# Mutations in an antibody Fv directed at a cyanovirin-N domain-containing protein

The target is a cyanovirin-N domain-containing protein from Pezizomycotina, with the sequence: MSFNTNSSNIRVDDGHILRATLRNGNGDEVESELDLNSCLGNNNGRFEWGGRDFSGSAENITFTVEGDAQVPILRARLQGSNDSSDSDVNLAERIGNNNGSLSFA

The starting Fv, numbered sequentially along each chain, is: VH: QVQLQHSGGGLEQPGGSLRISCAASGFTFDSGFMSWVRQAPGKGLQWVSTIWLRGGKTHYADSVRGRFTVSRDTSKNMVYLQMNSLRVEDTALYYCVKYQGNRYFWGQGTLVTVSS VL: DIQMTQSPATLSVSPGETVTLSCRASQSISSWLAWYRHKAGQAPMILVSGANRRYSGAPARFSGSGYGTEFTLTITSLQSEDFAVYYCLQTEEYPRTFGQGTKVEVK

The predicted pose of the binder on its target:
């Protein structure tokens, strides 16, 4: 199940550190963080899951929680081989809550 | 705590060459970009060049393209601006600027004077 | 190249006043605009990025707005350190270009 379900205080710090308060399997609220550079890269101006270090070739990184469903959207201008592209990615696509820990799956 | 240390400024004659340097410390150098921004006496700020530290892609203002070369030495955390074919209008205080993680860090600048 | 035009060139005001500075781009830059304050003898200080995001550590009295070609910086309750030159910078494309600056001086 995506991490944004039943979570709070969802934010991205320093342009690449995802932080949130999650519930674990016991129902306890725990703080968790995940460095998005460990699982998100830049493929020629597009976010790429399974890549690395997206923030090293990005500028103007922004993060918003959008809509009633709390969709966690990361946006940046990503450097490509010829030009830069404005791109976004829904972090809930591949990040979940593993017993109170943010995890890439 | 990124710190930027300038070196290499000074006086040159028109047509001469000079290399200025900026050393970064405080975190990983291989991310984001470094830029040179200058201010001539009595003038506004002017962007000069940028180098993206991963991959080394470079960009230049029209007024310096073909004369200035920006480069980096990642192992020494250094960025250089090689200024060739200097002109009097290149006289300025040159700042280096580091961008990383939505943060901007400015050096205090180094003065380059071009006069006969 | 994108030309950035600032107005007014000079603004004479008293401490405590609210001022609005303008910056116009020769073509759309979406929200790719930053504002800087530059005091003589110091490095420039970024105040706003992304047209309207106040930079971390910039005083709360600074706010930016705009999209496309027209942008403003508002300084509420002007302080003594705010008498300086202000620059806008477009980061939509290379070459990056600054406006020519607005000097804010004490009346």
């Amino acid at each position: 199940m995506s991490f944004n379900t039943n979570s709070s205080n969802i934010r991205v710090d320093d342009g690449h550190i995802l932080r949130a308060t999650l519930r674990n399997g016991n129902g306890d609220e725990v703080e968790s963080e995940l460095d998005l550079n460990s699982c998100l890269g830049n493929n020629n101006g597009r976010f790429e899951w399974g890549g690395r270090d997206f923030s090293g070739s990005a500028e103007n990184i922004t993060f918003t929680v959008e809509g009633d469903a709390q969709v966690p959207i990361l946006r940046a201008r990503l450097q490509g081989s010829n030009d830069s592209s404005d791109s976004d990615v829904n972090l809930a696509e591949r990040i979940g809550n593993n017993n109170g820990s943010l995890s890439f799956a | 705590q990124v710190q930027l240390q300038h070196s290499g400024g000074g006086l040159e004659q028109p047509g001469g060459s000079l290399r200025i340097s900026c050393a970064a410390s405080g975190f990983t150098f291989d991310s984001g970009f470094m830029s040179w921004v200058r201010q001539a006496p009595g003038k506004g700020l002017q962007w000069v060049s940028t180098i993206w530290l991963r991959g080394g892609k470079t960009h230049y203002a029209d007024s310096v393209r073909g004369r200035f070369t920006v480069s980096r030495d990642t192992s020494k955390n250094m960025v250089y601006l090689q200024m060739n074919s200097l002109r009097v209008e290149d006289t300025a205080l040159y700042y280096c600027v580091k961008y990383q993680g939505n943060r901007y860090f400015w050096g205090q600048g180094t003065l380059v004077t071009v006069s006969s | 190249d994108i030309q950035m035009t600032q107005s007014p060139a000079t603004l004479s005001v008293s401490p405590g006043e609210t001022v609005t500075l303008s910056c116009r781009a020769s073509q759309s830059i979406s929200s790719w605009l930053a504002w800087y304050r530059h005091k003589a003898g110091q490095a420039p200080m970024i105040l706003v990025s992304g047209a309207n995001r106040r930079y971390s550590g910039a005083p709360a009295r600074f706010s930016g707005s705009g999209y496309g070609t027209e942008f403003t910086l508002t300084i509420t309750s002007l302080q003594s350190e705010d008498f300086a030159v202000y620059y806008c910078l477009q980061t939509e494309e290379y070459p990056r270009t600054f406006g020519q600056g607005t000097k804010v001086e004490v009346k």

Every structure and binding outcome here comes from computation rather than experiment.

1. If you make heavy G101N and light T91Y in the starting Fv, predicted binding goes up sharply. Heavy Gly101 only grazes target Asp14 and Gly15, whereas Asn101 rests against target His16 and hydrogen-bonds to it and Ser55. Light Tyr91 reaches farther than threonine, lying against target Glu59 and hydrogen-bonding to Asn60 and, through its own backbone, Arg77. Both mutations plausibly fill underused space, though their shares cannot be separated. This mutant becomes the current lead.

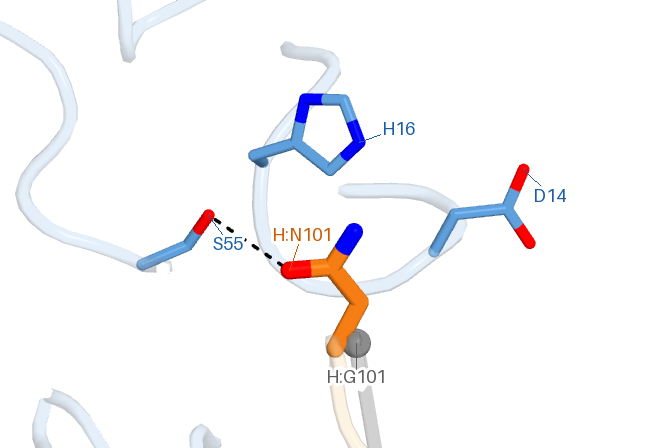
Heavy G101N is shown with target Asp14, His16 and Ser55, with the old side chain gray, the new one orange and target residues blue. In every panel, a dashed line is a polar contact in that particular model; some don't hold up in repeat predictions, and the text doesn't count them.

2. Light W32F may render the Fv a stronger binder than the current lead, according to the prediction. Phenylalanine lies against target Asn60 and Arg77 just as tryptophan does, while light Tyr91 loses its packing with target Glu59. The smaller ring may fit more comfortably, but the contacts do not explain the gain. The mutation is carried forward.

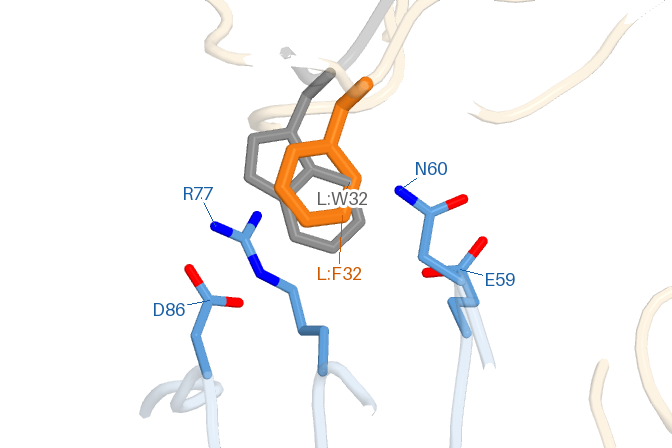
Light W32F is shown with target Glu59, Asn60, Arg77 and Asp86.

3. The mutant carrying heavy N101L and light R53Y shows much poorer predicted binding. In the current lead, heavy Asn101 hydrogen-bonds to target His16 and Ser55, while light Arg53 bonds to target Asn60 and leans on Thr62. Leucine has no polar group, and tyrosine presents its own on a rigid ring, so both sites may be disrupted. The complex cannot be modelled reliably, and the pair is dropped.

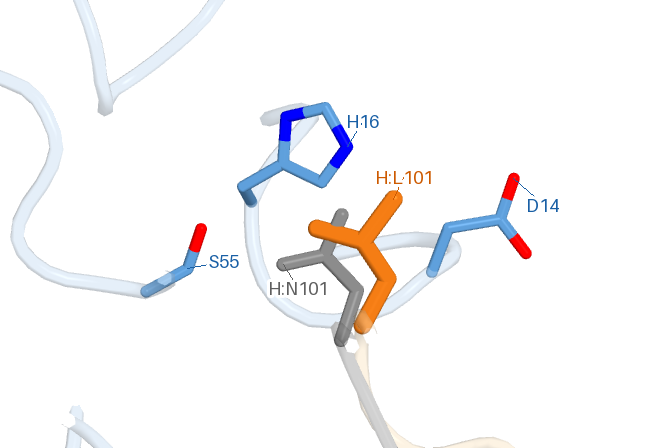
Heavy N101L is shown with target Asp14, His16 and Ser55.

4. For binding to the target, heavy K57Y with light F32Q is predicted to be very harmful. Heavy Lys57 donates hydrogen bonds to the backbone of target Ser81 and Asn82, whereas tyrosine merely rests against Ser81. Light Gln32 only brushes target Asn60, Arg77 and Asp86, and light Tyr91 loses its bond to Asn60. Losing both a flexible donor and a flat packing surface probably accounts for the decline. Neither mutation is kept.

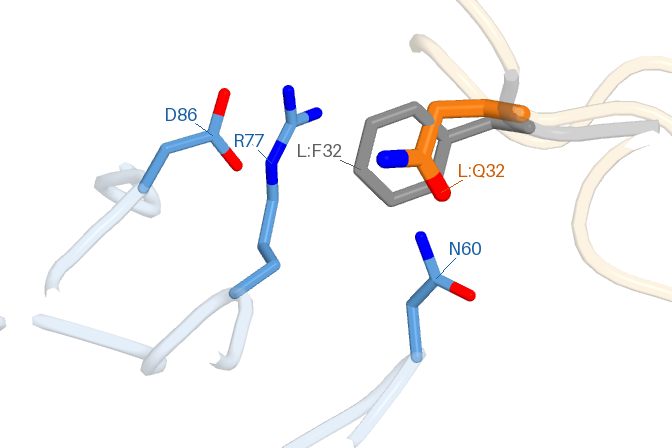
Light F32Q is shown with target Asn60, Arg77 and Asp86.

5. When heavy F33Q, N102Y and R103K are introduced into the current lead, predicted binding is greatly weakened. Beforehand, Phe33 lies against target Glu59, Asn102 nestles against target Ile61 and bonds to its backbone, and Arg103 forms a salt bridge with target Asp14. Lysine preserves the charge, but glutamine removes a ring and tyrosine adds considerable bulk. With no dependable model of the complex, the cause stays unresolved, and the mutant is set aside.

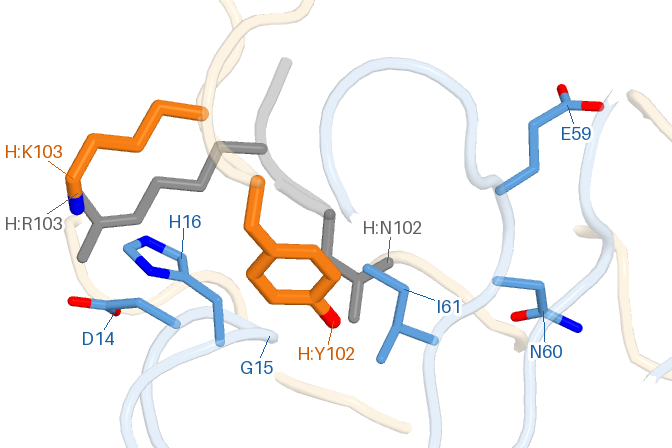
Heavy N102Y and R103K are shown with target Asp14, Gly15, His16, Glu59, Asn60 and Ile61.

6. Relative to the current lead, heavy W52F with light E92Y seems in the prediction to strongly disfavor complex formation. Heavy Trp52 covers target Ser57, Glu59 and Gln79. Light Glu92 holds target Arg77 with a salt bridge and a hydrogen bond from its own backbone. The mutations shrink the ring and remove the negative charge, either of which could matter, but the mutant's placement is too uncertain to tell. The current lead stands.

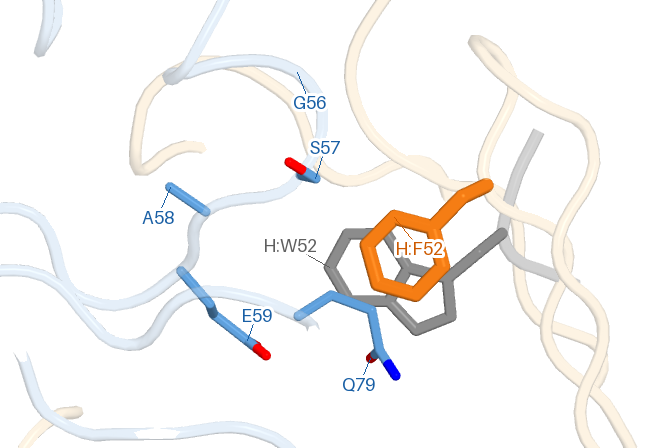
Heavy W52F is shown with target Gly56, Ser57, Ala58, Glu59 and Gln79.

7. If you make heavy Y99F and light F32L, computed binding falls steeply. Heavy Phe99 still lies against target Glu59 but, lacking the hydroxyl, loses the hydrogen bond to the backbone of Ala58. Light Leu32 keeps contact with target Asn60 and gives up Arg77. An aromatic face suits arginine's flat, charged end better than a branched aliphatic group does, so both changes may contribute. Neither is retained.

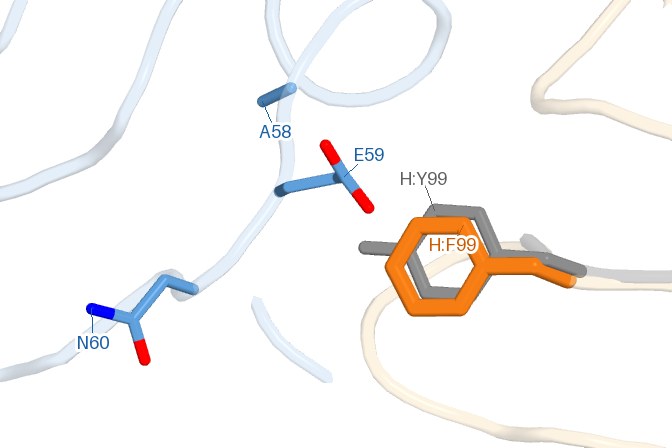
Heavy Y99F is shown with target Ala58, Glu59 and Asn60.

8. Heavy F33I with light F32V and R53E may render the Fv a far weaker binder, as modelled. Heavy Ile33 preserves packing against target Glu59, but light Val32 scarcely reaches target Asn60 and misses Arg77. Light Glu53 loses arginine's bond to Asn60 and only skims Thr62. Elsewhere, heavy Tyr99 loses its bond to target Ala58, and light Glu92 sits near the like-charged target Asp86. New packing by heavy Ser31 and Trp52 apparently cannot compensate, and the mutant is discarded.

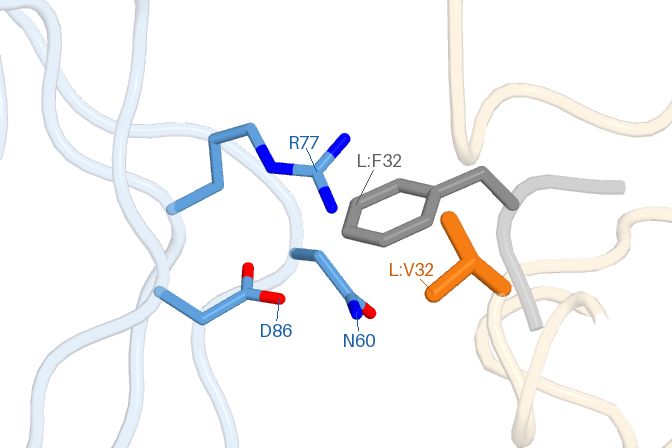
Light F32V is shown with target Asn60, Arg77 and Asp86.

9. The light R53Y mutant shows poorer predicted binding. Arginine hydrogen-bonds to target Asn60 and lies along Thr62, while tyrosine makes no lasting contact with the target. This CDR-L2 position appears to suit a long, flexible donor. The decline is smaller than in mutant 3, suggesting that heavy N101L adds a cost of its own there. Arg53 stays.

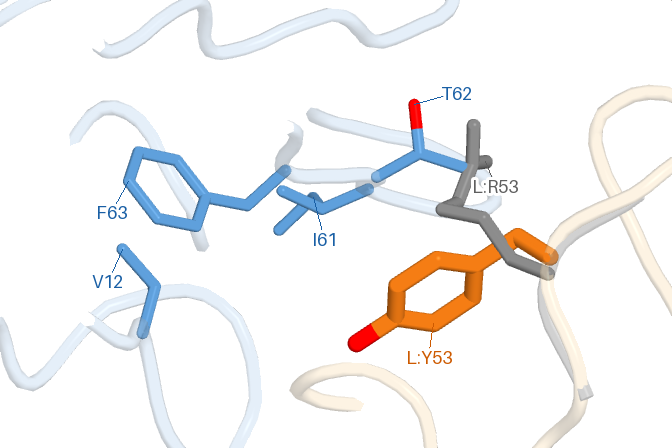
Light R53Y is shown with target Val12, Ile61, Thr62 and Phe63, with the old binder laid onto the new pose.

10. For binding to the target, heavy N101V with R103S is computed to be highly detrimental. Val101 sits against target Gly15 and Ser55 but cannot reproduce asparagine's hydrogen bonds to His16 and Ser55. Ser103, short and neutral, gives up the salt bridge to target Asp14 and finds no steady partner. This stretch of CDR-H3 seems to depend on polar pairing that packing alone does not replace. The current lead is unchanged.

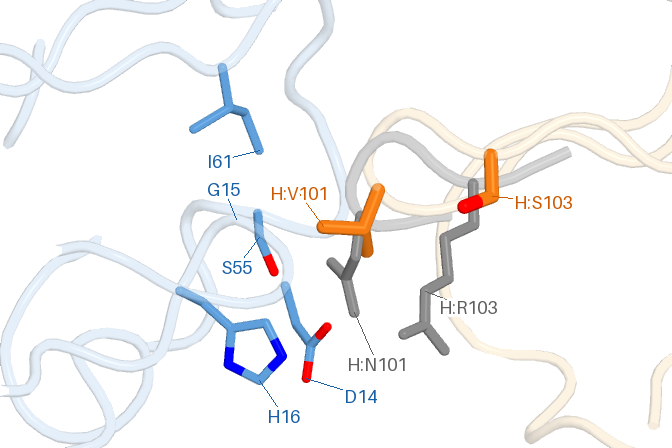
Heavy N101V and R103S are shown with target Asp14, Gly15, His16, Ser55 and Ile61.

11. When heavy R54N is introduced into the current lead, predicted binding is left essentially unchanged. Arg54 forms a salt bridge with target Asp53 in the starting Fv, but in the current lead it makes only glancing contact. Asparagine has no persistent contact at all, so there is probably little to lose or gain. Arg54 is retained.

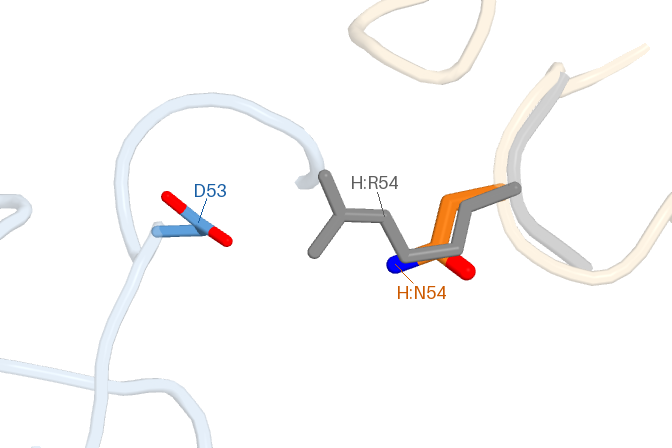
Heavy R54N is shown with target Asp53.

12. Relative to the current lead, heavy G55N with light S31N and Y91F seems in the model to favor complex formation. Light Asn31 hydrogen-bonds to target Asn60, which serine only grazes. Light Phe91 surrenders tyrosine's bond to Asn60 but lies against both it and Glu59. Heavy Asn55 just reaches target Gly80, while heavy Arg54 gains packing with target Gly56 and heavy Trp52 loses it with Glu59. Asn31 may take over the hydroxyl's role, though no mutation is tested alone. This mutant becomes the current lead.

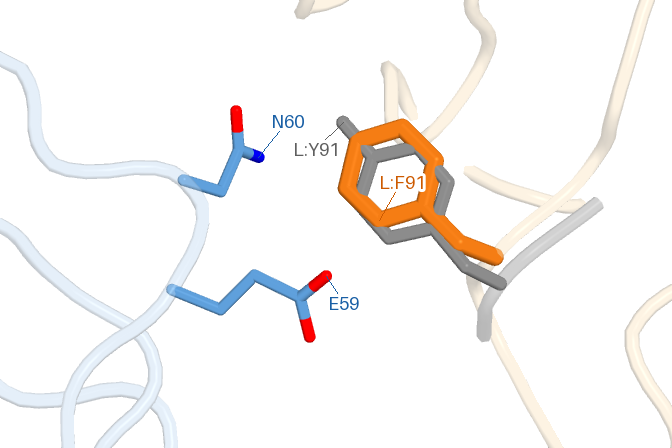
Light Y91F is shown with target Glu59 and Asn60.

13. If you make light R53N and F91Q, predicted binding drops substantially. Light Asn53, much shorter than arginine, loses the bond to target Asn60 and hardly meets Thr62. Light Gln91 only brushes target Glu59 and Arg77, where the ring lay against Glu59 and Asn60. Heavy Trp52 regains Glu59, but heavy Phe33 loses it, and heavy Asn101 loses its bond to target His16. The loosening thus appears to spread across both chains, and neither mutation is kept.

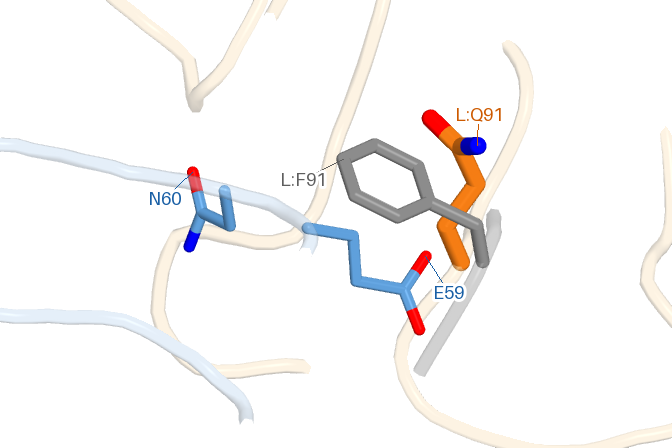
Light F91Q is shown with target Glu59 and Asn60.

14. Light G50R with F91Y may render the Fv less potent at binding, by the computed comparison. Light Arg50 lies against target Asn60, which glycine barely reaches, and bonds to the backbone of Ile61. Light Tyr91 keeps the ring's packing and adds a bond to Asn60. However, light Arg53 loses its bond to Asn60, and heavy Lys57 its bond to the backbone of target Asn82. Crowding around Asn60 may mean that new contacts displace existing ones. The pair is not adopted.

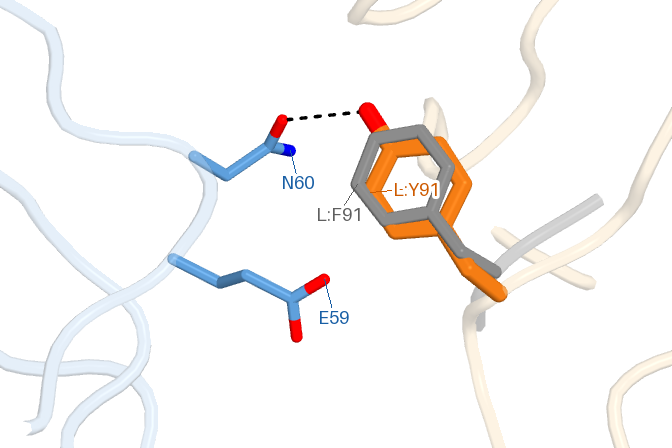
Light F91Y is shown with target Glu59 and Asn60.

15. The mutant combining heavy G32L and F33Y with light G50Y shows far poorer predicted binding. In the current lead, heavy Gly32 makes a main-chain hydrogen bond with the backbone of target Gly56, heavy Phe33 adjoins target Glu59, and light Gly50 sits close to target Asn60. Every mutation adds bulk, which could obstruct this close approach, although no trustworthy complex emerges to confirm it. The current lead remains.

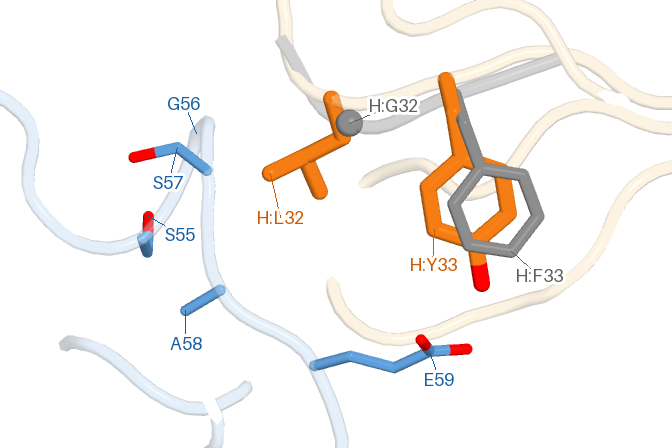
Heavy G32L and F33Y are shown with target Gly56, Ser57, Ala58 and Glu59, with the mutant laid onto the earlier design's pose.

16. For binding to the target, heavy W52S is predicted to be harmful. Serine hydrogen-bonds to target Gln79 but gives up tryptophan's broad packing against Ser57 and Gln79. Heavy Phe33 and Arg54 pick up contact with Ser57, and heavy Ser31 with target Gly56, while light Phe91 loses target Glu59. These adjustments apparently fall short of replacing the large ring, so Trp52 is kept.

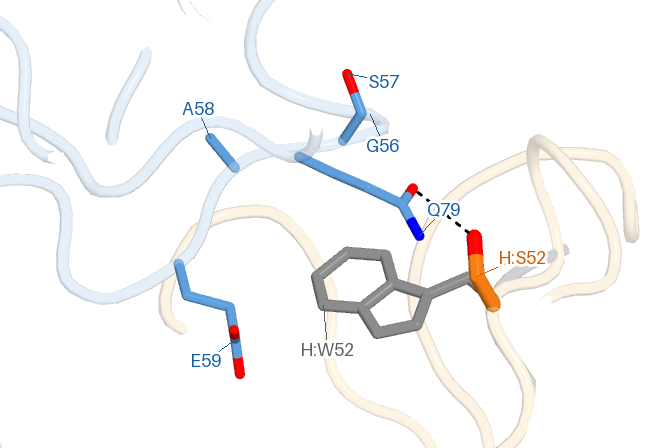
Heavy W52S is shown with target Gly56, Ser57, Ala58, Glu59 and Gln79.

17. When heavy Y99R and N102S and light F91R are introduced into the current lead, predicted binding is severely weakened. Heavy Tyr99 and light Phe91 both lie against target Glu59, and heavy Asn102 bonds to the backbone of target Ile61. Arginines might seem suited to a glutamate, but light Arg96 already pairs with it, so they may crowd positive charge where rings fit better. This remains conjecture, since the mutant cannot be placed with confidence, and it is not carried forward.

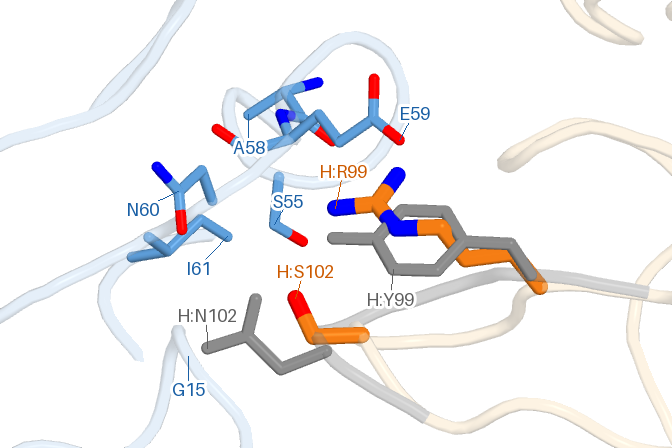
Heavy Y99R and N102S are shown with target Gly15, Ser55, Ala58, Glu59, Asn60 and Ile61, with the mutant laid onto the earlier design's pose.

The best design overall is mutant 12, which carries heavy G55N and G101N with light S31N, W32F and T91F. Its interface is modelled with confidence, and it is predicted to bind far better than the starting Fv.

Its sequence is: VH: QVQLQHSGGGLEQPGGSLRISCAASGFTFDSGFMSWVRQAPGKGLQWVSTIWLRNGKTHYADSVRGRFTVSRDTSKNMVYLQMNSLRVEDTALYYCVKYQNNRYFWGQGTLVTVSS VL: DIQMTQSPATLSVSPGETVTLSCRASQSISNFLAWYRHKAGQAPMILVSGANRRYSGAPARFSGSGYGTEFTLTITSLQSEDFAVYYCLQFEEYPRTFGQGTKVEVK

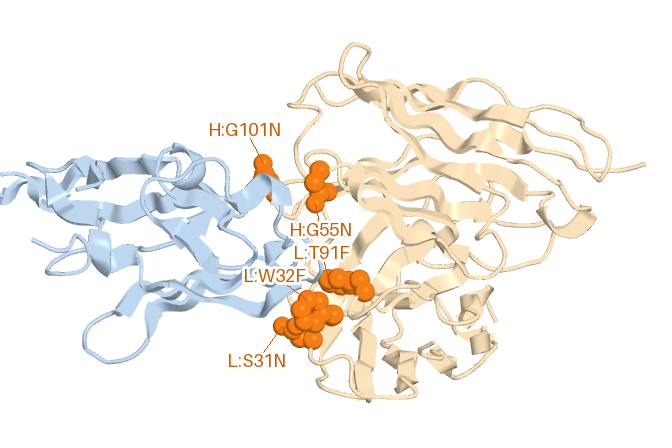
The final complex is shown with the target pale blue, the binder pale orange and the side chains that differ from the start as orange spheres.

The predictions favor aromatic packing around target Glu59, Asn60 and Arg77, supplied by heavy Phe33 and Tyr99 and light Phe32 and Phe91, with heavy Trp52 covering target Ser57 and Gln79. Size matters by position: phenylalanine outperforms tryptophan at light 32, while tryptophan outperforms serine at heavy 52.

Around these rings, the favored design matches the target's polar groups. Light Asn31 and Arg53 bond to target Asn60, heavy Asn101 to His16 and Ser55, and heavy Asn102 and Lys57 to the backbone of Ile61 and Asn82, respectively. Salt bridges join heavy Arg103 to target Asp14, light Arg96 to Glu59, and light Glu92 to Arg77. Heavy 54, by contrast, tolerates asparagine in place of arginine.

The predictions argue against replacing the rings with aliphatic or polar side chains, trading polar partners for hydrophobic ones, and adding bulk at heavy Gly32 or light Gly50. Most of these cautions rest on combined mutations, so the best-supported individual preferences are light Phe32, light Arg53 and heavy Trp52.